The nanobody in this study covers a patch of loops and short helical stretches on a cytochrome c domain-containing protein from Devosia elaeis. One part of the patch offers serines, a cysteine, an alanine and an aspartate. Another is a loop rich in proline and aromatic rings.

The target sequence is: MALALAAAMLPLHAVWPGAAAMAGEAPSQEVFDAAYNLGRSSFSSNCASCHGANGEGDAGPSLVGNALLAKVNVVTETIIHGYSYMPPFGDVLTDAQVAAIATYIRNSWGNEYGFVSPEDAEAAR

The starting binder is: DVQLQESGGGLVQAGGSLRLSCAASGSILSFLMVGWWRQAPGKEREFVARIFRNSDIALADSVKGRFTISIDSAENTLALQMNRLKPEDTAVYYCFAALGRSYWGQGTQVTVSS

Folding the sequences together gives this model.
Amino acid sequence: MALALAAAMLPLHAVWPGAAAMAGEAPSQEVFDAAYNLGRSSFSSNCASCHGANGEGDAGPSLVGNALLAKVNVVTETIIHGYSYMPPFGDVLTDAQVAAIATYIRNSWGNEYGFVSPEDAEAAR
Amino acid sequence: DVQLQESGGGLVQAGGSLRLSCAASGSILSFLMVGWWRQAPGKEREFVARIFRNSDIALADSVKGRFTISIDSAENTLALQMNRLKPEDTAVYYCFAALGRSYWGQGTQVTVSS
């Protein structure tokens, strides 16, 4: 009985970009996991050389337990536009990749700040 | 693995100039980012200058107008021209390169006497 209802009850989380009310909301586990996994690989390719493979910092600052990551706009704007010596990745990364990286770092290494949507990344452009 | 080797450090009086060079065992143009960090005694390593994707330059506010970063593709080196040096520029200067992982040189000492 419980098995039939779990998968069928989430069709409304097939998210179309829409009102800001959809940004930052809790997605289905499948959507979250997809973003998290894309974020991990995109972080490895674009970010880890400065922030460390486990976010521990190196040339760039540590992301471990980092309270600034709680602010969606700060994270997305920093990735897209750069900050100080961090270069701007807006022309390198898609909105989906920016959102995925933000989701990954905000939910790794002692951070538990939640999902970032592609609309959140678009808004920061 | 890529190896980076700095040269050009030394002792200079305030107001003087030095040019640092960083030789790379692989192509300097192949990196996502190259740059210079420095570390003074008792302080954390701090950013000086970097080039992103071989063209996008940033410098620390403390060195803008005095330092210039460049790539010499013919010599396969990264350079830091340091003018109007101040005692507070005294530090070990490290070459940095990033492609998939980080690479650091051994450092070169710059000492600016008053």

Numbering is sequential along each chain and follows no antibody scheme. At the outset, binder M33 in CDR1 and R50, F52 and R53 in CDR2 cover the target loop from Y85 to V92. Framework residues W37, R45, F47 and W104 meet target D58, A59 and Y85, while F96 and S102 in CDR3 reach target C50, D58 and A59.

All structures and outcomes here are computed, so each verdict rests on a modelled interface and not on an experiment. Each variant carries binder substitutions and is compared with the incumbent, the best design so far.

The first variant combines F52->W and G100->A. F52 rests on target P87 and F89, and G100 grazes target S44 and S49. Predicted affinity is essentially unchanged, and the starting design stays. W52 adds a hydrogen bond to the target P88 backbone, and binder L99 and S102 gain bonds to target S49, yet these contacts bring no evident net benefit.

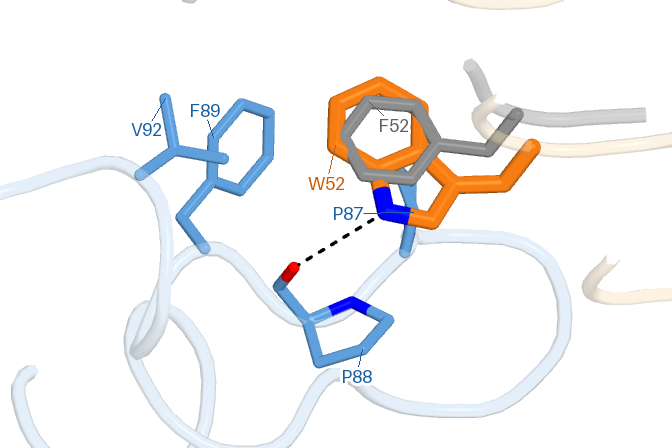
F52->W beside target P87, P88, F89 and V92, with the old side chain gray, the new one orange and target residues blue. Here and below, any dashes link polar atoms that lie close in one sampled model; the text follows the consensus of the predictions, so the two can differ.

R53->Y replaces the CDR2 arginine that lies against target V92. The variant is predicted to bind far more weakly. It cannot be placed reliably on the target, but a rigid ring may be a poor substitute for arginine's flexible, charged chain.

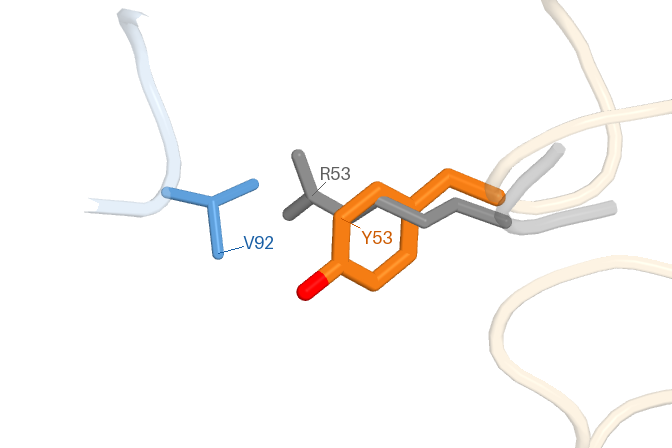
R53->Y with target V92.

F52->W returns, over target P87 and F89, together with S102->G, which removes a hydroxyl bonded to target D58. Predicted affinity increases, and both substitutions pass into the incumbent. W52 keeps the same packing partners, while G102 only brushes target S49. A broader ring or a less crowded CDR3 could outweigh the lost bond, though neither change is tested alone.

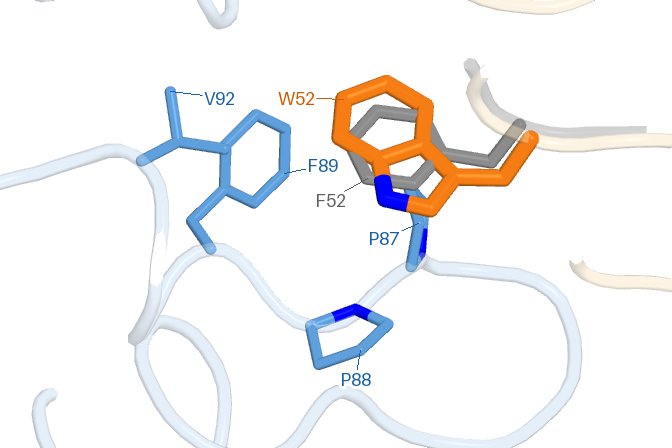
F52->W against target P87, P88, F89 and V92.

The next variant pairs R50->I with F96->Y. R50 bonds to the target Y85 backbone and leans on target P87, and F96 covers target C50 and A59. Predicted affinity falls steeply, and no dependable binding geometry emerges. Either the loss of arginine's reach or a hydroxyl at a nonpolar contact could be responsible.

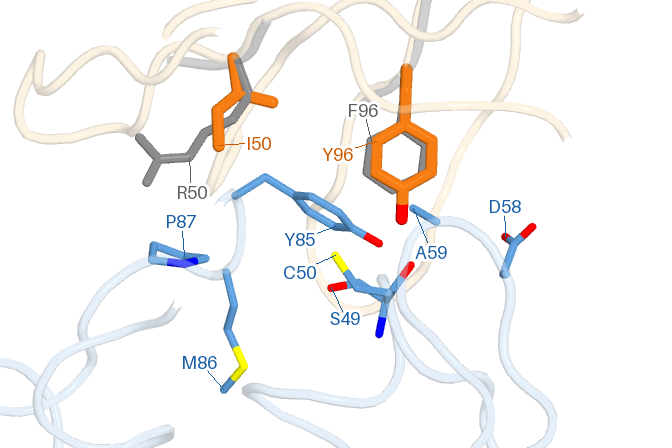
R50->I and F96->Y overlaid on the earlier pose, near target C50, A59, Y85 and P87.

G100->A and R101->S alter neighbors in CDR3 that both skim target S49, with G100 also near target S44. This variant is predicted to bind more tightly and becomes the incumbent. A100 now also approaches target S45, and the binder L99 backbone bonds to target S49. Since the side-chain contacts remain light, the pair may work by seating the loop better.

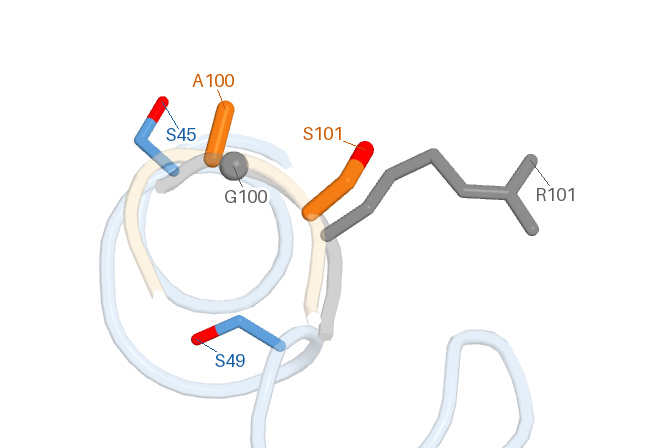
G100->A and R101->S beside target S45 and S49.

In CDR2, R53->F changes the contact with target V92, and A58->Q enlarges a residue at the fringe of target S84. Binding is predicted to be much weaker, with no trustworthy arrangement of the complex. The result echoes tyrosine at position 53, although the glutamine may contribute.

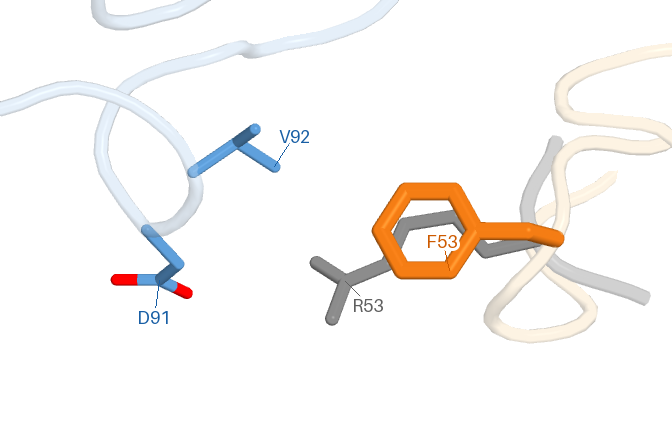
R53->F overlaid on the earlier pose, with target D91 and V92.

R50->E and R53->L replace both CDR2 arginines, the first lying on target Y85 and P87 and the second on target V92. Predicted affinity decreases sharply, and the new contacts are uncertain. Exchanging two positive charges for a negative one plausibly suits this acidic target poorly.

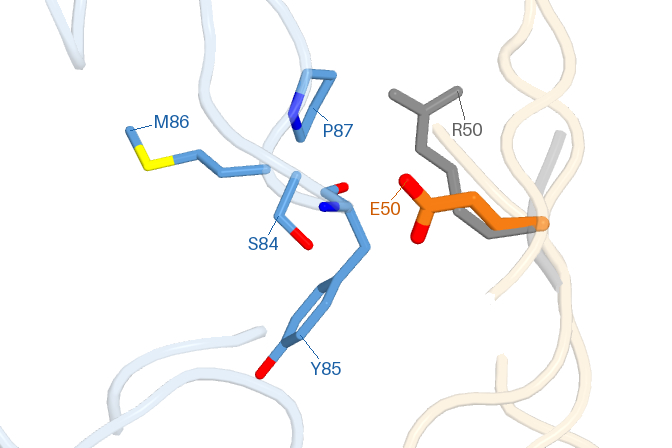
R50->E overlaid on the earlier pose, with target S84, Y85, M86 and P87.

W52->F and G102->S restore two starting residues, where W52 now spans target P87, P88 and F89 and G102 sits lightly by target S49. The variant is predicted to bind more weakly. F52 still covers much of the loop, and S102 bonds to target S49 and D58, but binder W37 loses a bond to the target A59 backbone. New local bonds may thus come at the expense of fit elsewhere.

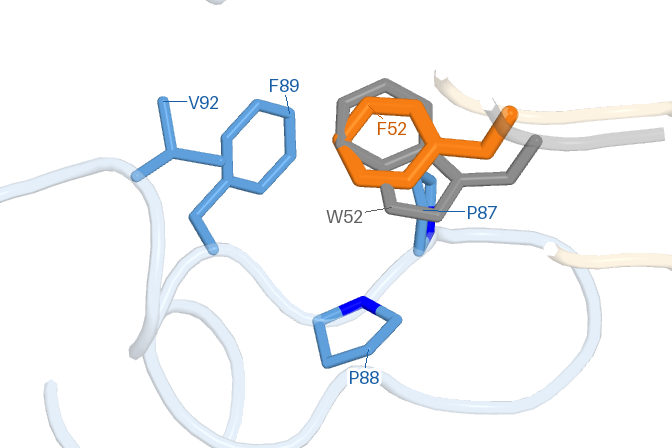
W52->F with target P87, P88, F89 and V92.

L32->M changes a CDR1 residue that has no persistent contact with the target. Predicted affinity increases, and M32 is carried forward. The methionine just reaches target N46 and V92. Its unbranched chain may fit the rim more easily, though such faint contacts hardly explain the gain.

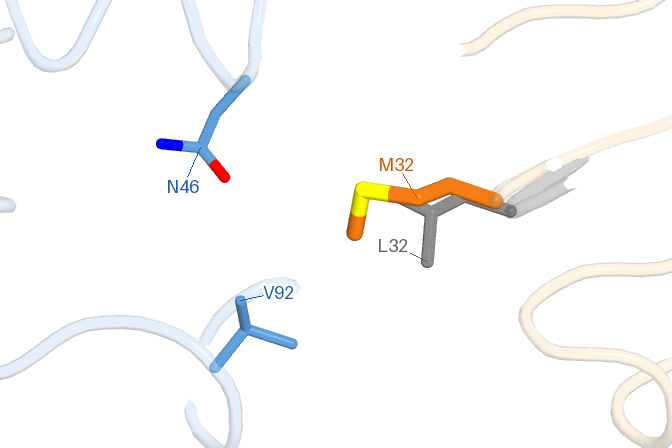
L32->M with target N46 and V92.

F96->A removes the ring lying on target C50 and A59, while G102->H adds a ring where glycine skirts target S49. The variant is expected to bind far more weakly, and its position on the target is unresolved. A cavity at 96 and crowding at 102 are both reasonable explanations.

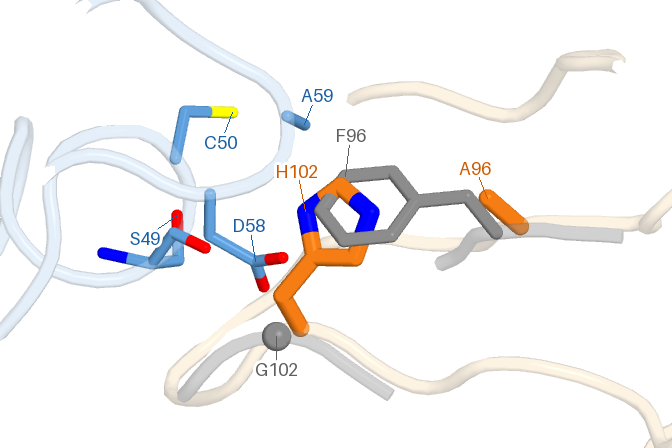
F96->A and G102->H among target S49, C50, D58 and A59.

R53->H is a lone substitution at the contact with target V92. A large decrease in predicted affinity follows. Histidine retains only a glancing contact with the valine, which suggests that arginine's length, and perhaps its charge, matters here.

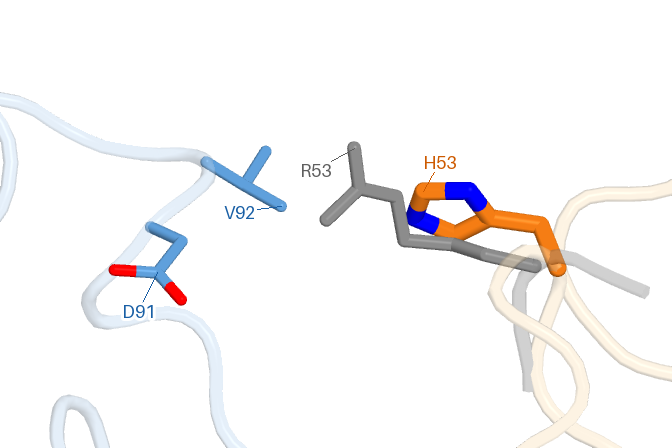
R53->H beside target D91 and V92.

D56->W and G102->F put aromatic rings at positions in marginal contact with target P88 and S49, respectively. Predicted binding is much weaker, and the model settles on no reliable complex. The added bulk may not fit, or the aspartate may have a role in shaping CDR2.

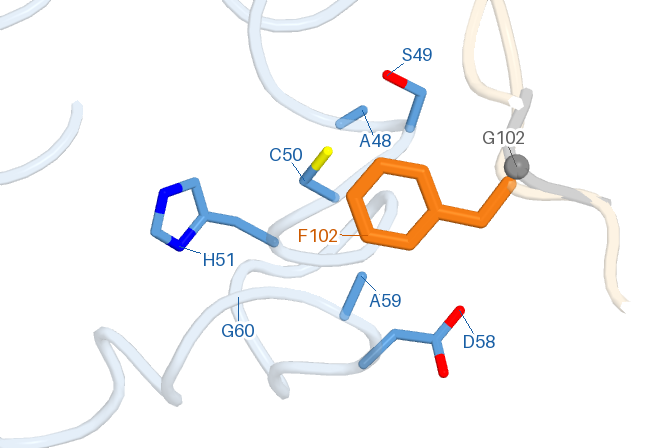
G102->F overlaid on the earlier pose, near target S49, C50, D58 and A59.

D56->A trims the same aspartate near target P88, and A100->P alters a residue that skims target S44, S45, A48 and S49. Predicted affinity drops heavily, leaving no dependable contacts to inspect. Proline restricts the backbone and removes its amide hydrogen, which could distort CDR3, but its effect cannot be separated from the loss of D56.

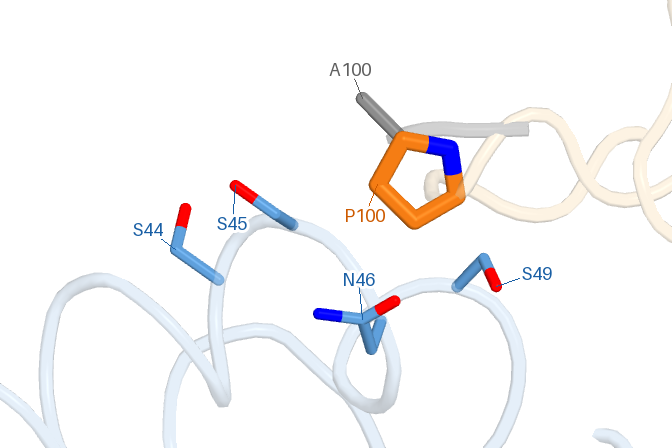
A100->P overlaid on the earlier pose, with target S44, S45, N46 and S49.

M33->W enlarges the CDR1 residue on target P87, and L99->A shortens a CDR3 residue whose backbone bonds to target S49. The pair is predicted to bind more tightly and forms the new incumbent. W33 keeps the proline contact and bonds to the target Y85 backbone, while binder R50 gives up its bond there. Binder W52 gains packing against target P88, and binder W104 loses some against target D58. A99 preserves the backbone bond, which needs no large side chain. Better aromatic coverage of the proline-bearing loop is a likely reason, though either substitution may contribute.

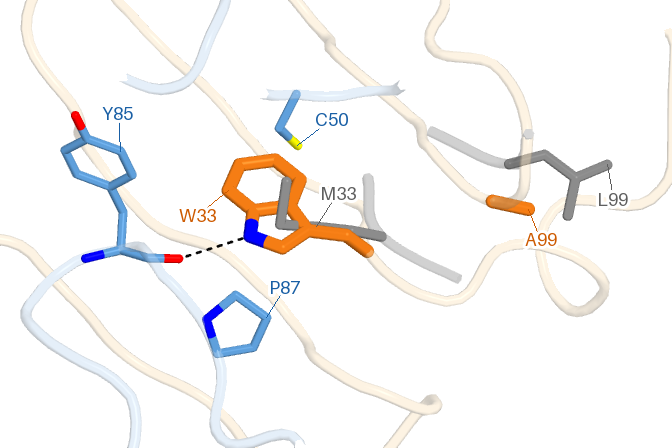
M33->W and L99->A with target C50, Y85 and P87.

D56->L and S101->R change residues in slight contact with target P88 and S49, respectively. Predicted affinity decreases greatly. L56 grazes target V92, and R101 forms a salt bridge with target D58, so the contacts do not account for the loss. Every replacement of D56 fares badly, but always alongside another substitution.

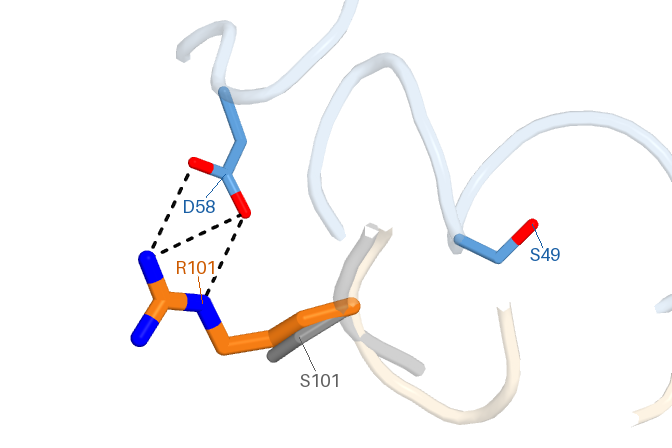
S101->R with target S49 and D58, the earlier binder overlaid on the new pose.

W52->I removes the indole that covers target P87, P88 and F89 and bonds to the P88 backbone, while A100->N enlarges a residue near target S44, S45 and S49. The variant is predicted to bind far more weakly and has no well-defined placement. Isoleucine can reproduce neither the flat surface nor the hydrogen bond, and asparagine may crowd the serines.

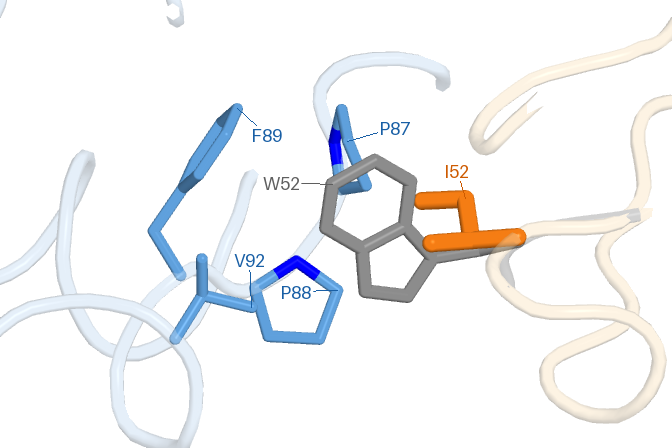
W52->I overlaid on the earlier pose, with target P87, P88, F89 and V92.

Within CDR3, F96->Q makes the contact with target C50 and A59 polar, and A99->P alters the backbone that bonds to target S49. Modelled affinity falls a long way. With the geometry uncertain, lost nonpolar packing and a disturbed backbone both remain possible causes.

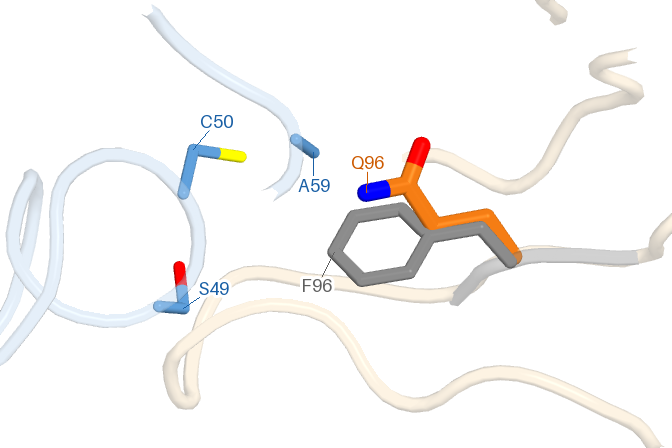
F96->Q overlaid on the earlier pose, with target S49, C50 and A59.

M32->I introduces a branched chain at the edge of target V92, and F96->Y adds a hydroxyl to the ring on target C50 and A59. Much weaker binding is predicted. I32 makes no lasting contact, Y96 trades packing on target C50 for a bond to the target S49 backbone, and binder W52 loses its bond to target P88. Accommodating the hydroxyl may shift the binder, although isoleucine could also disturb the fit.

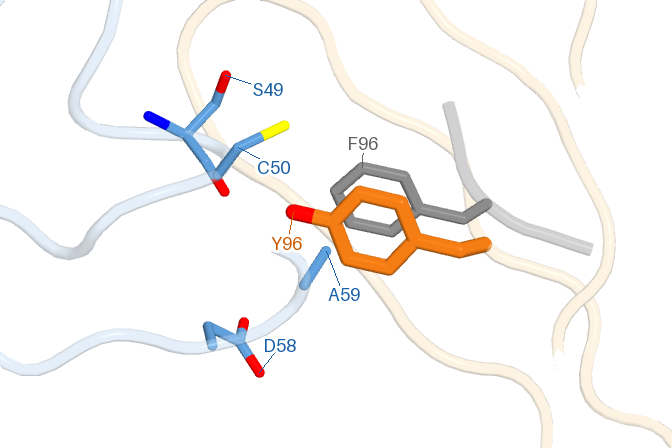
F96->Y among target S49, C50, D58 and A59.

W52->F and G102->S are now made in the incumbent that carries W33. Here W52 covers target P87 through F89 and bonds to the P88 backbone, and G102 lies just against target S49. Predicted affinity decreases by a wide margin. F52 keeps the packing partners but loses the bond, while S102 bonds to target S49 and binder R50 regains its bond to target Y85. As before, extra polar contacts do not appear to replace what the tryptophan and glycine provide together.

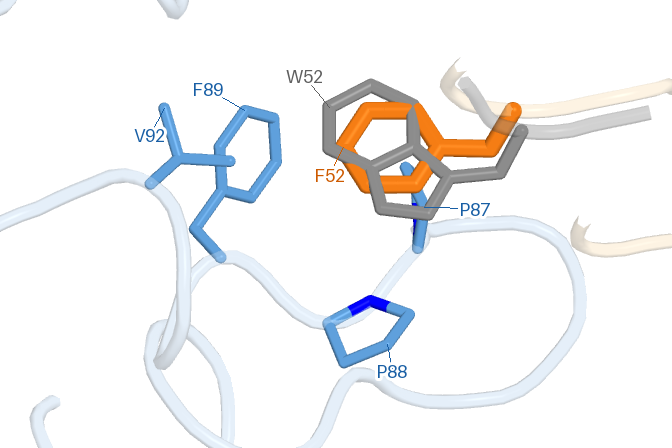
W52->F against target P87, P88, F89 and V92.

The best design overall carries L32->M, M33->W, F52->W, L99->A, G100->A, R101->S and S102->G. It is predicted to bind far more tightly than the starting nanobody, and its interface is modelled with confidence.

Its sequence is: DVQLQESGGGLVQAGGSLRLSCAASGSILSFMWVGWWRQAPGKEREFVARIWRNSDIALADSVKGRFTISIDSAENTLALQMNRLKPEDTAVYYCFAAAASGYWGQGTQVTVSS

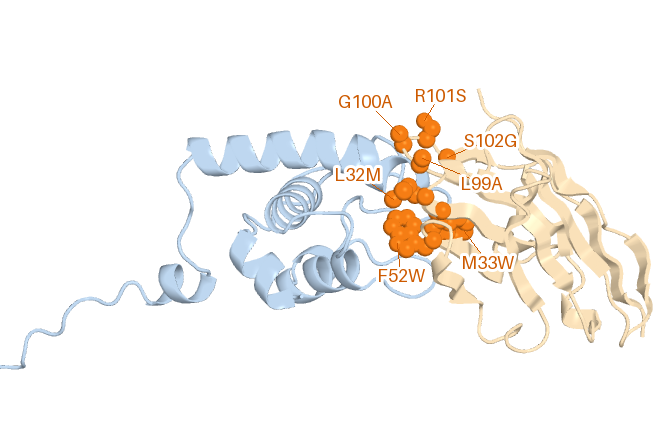
The final complex, with the target pale blue, the binder pale orange and side chains that differ from the start as orange spheres.

Against this target, the predictions favor broad aromatic side chains on the loop from Y85 to F89. Tryptophans at binder positions 33 and 52 cover its prolines and bond to its backbone. Beside them, arginine is preferred at 53, against target V92, and methionine over leucine at 32. Binder F96 supplies a nonpolar ring for target C50 and A59. Framework W37, R45, F47 and W104 hold target D58, A59 and Y85, though no variant tests them. Along the target's serine-rich stretch, the favored CDR3 has small residues from 99 to 102 and meets target S49 through its backbone.

The predictions disfavor rings at 53 most directly. On the evidence of paired substitutions, they also disfavor replacing binder R50, D56 or F96, putting proline at 99 or 100, and adding bulk at 102. An added hydrogen bond or salt bridge is a poor guide on its own, and the favored designs keep their aromatic packing intact beside a compact CDR3.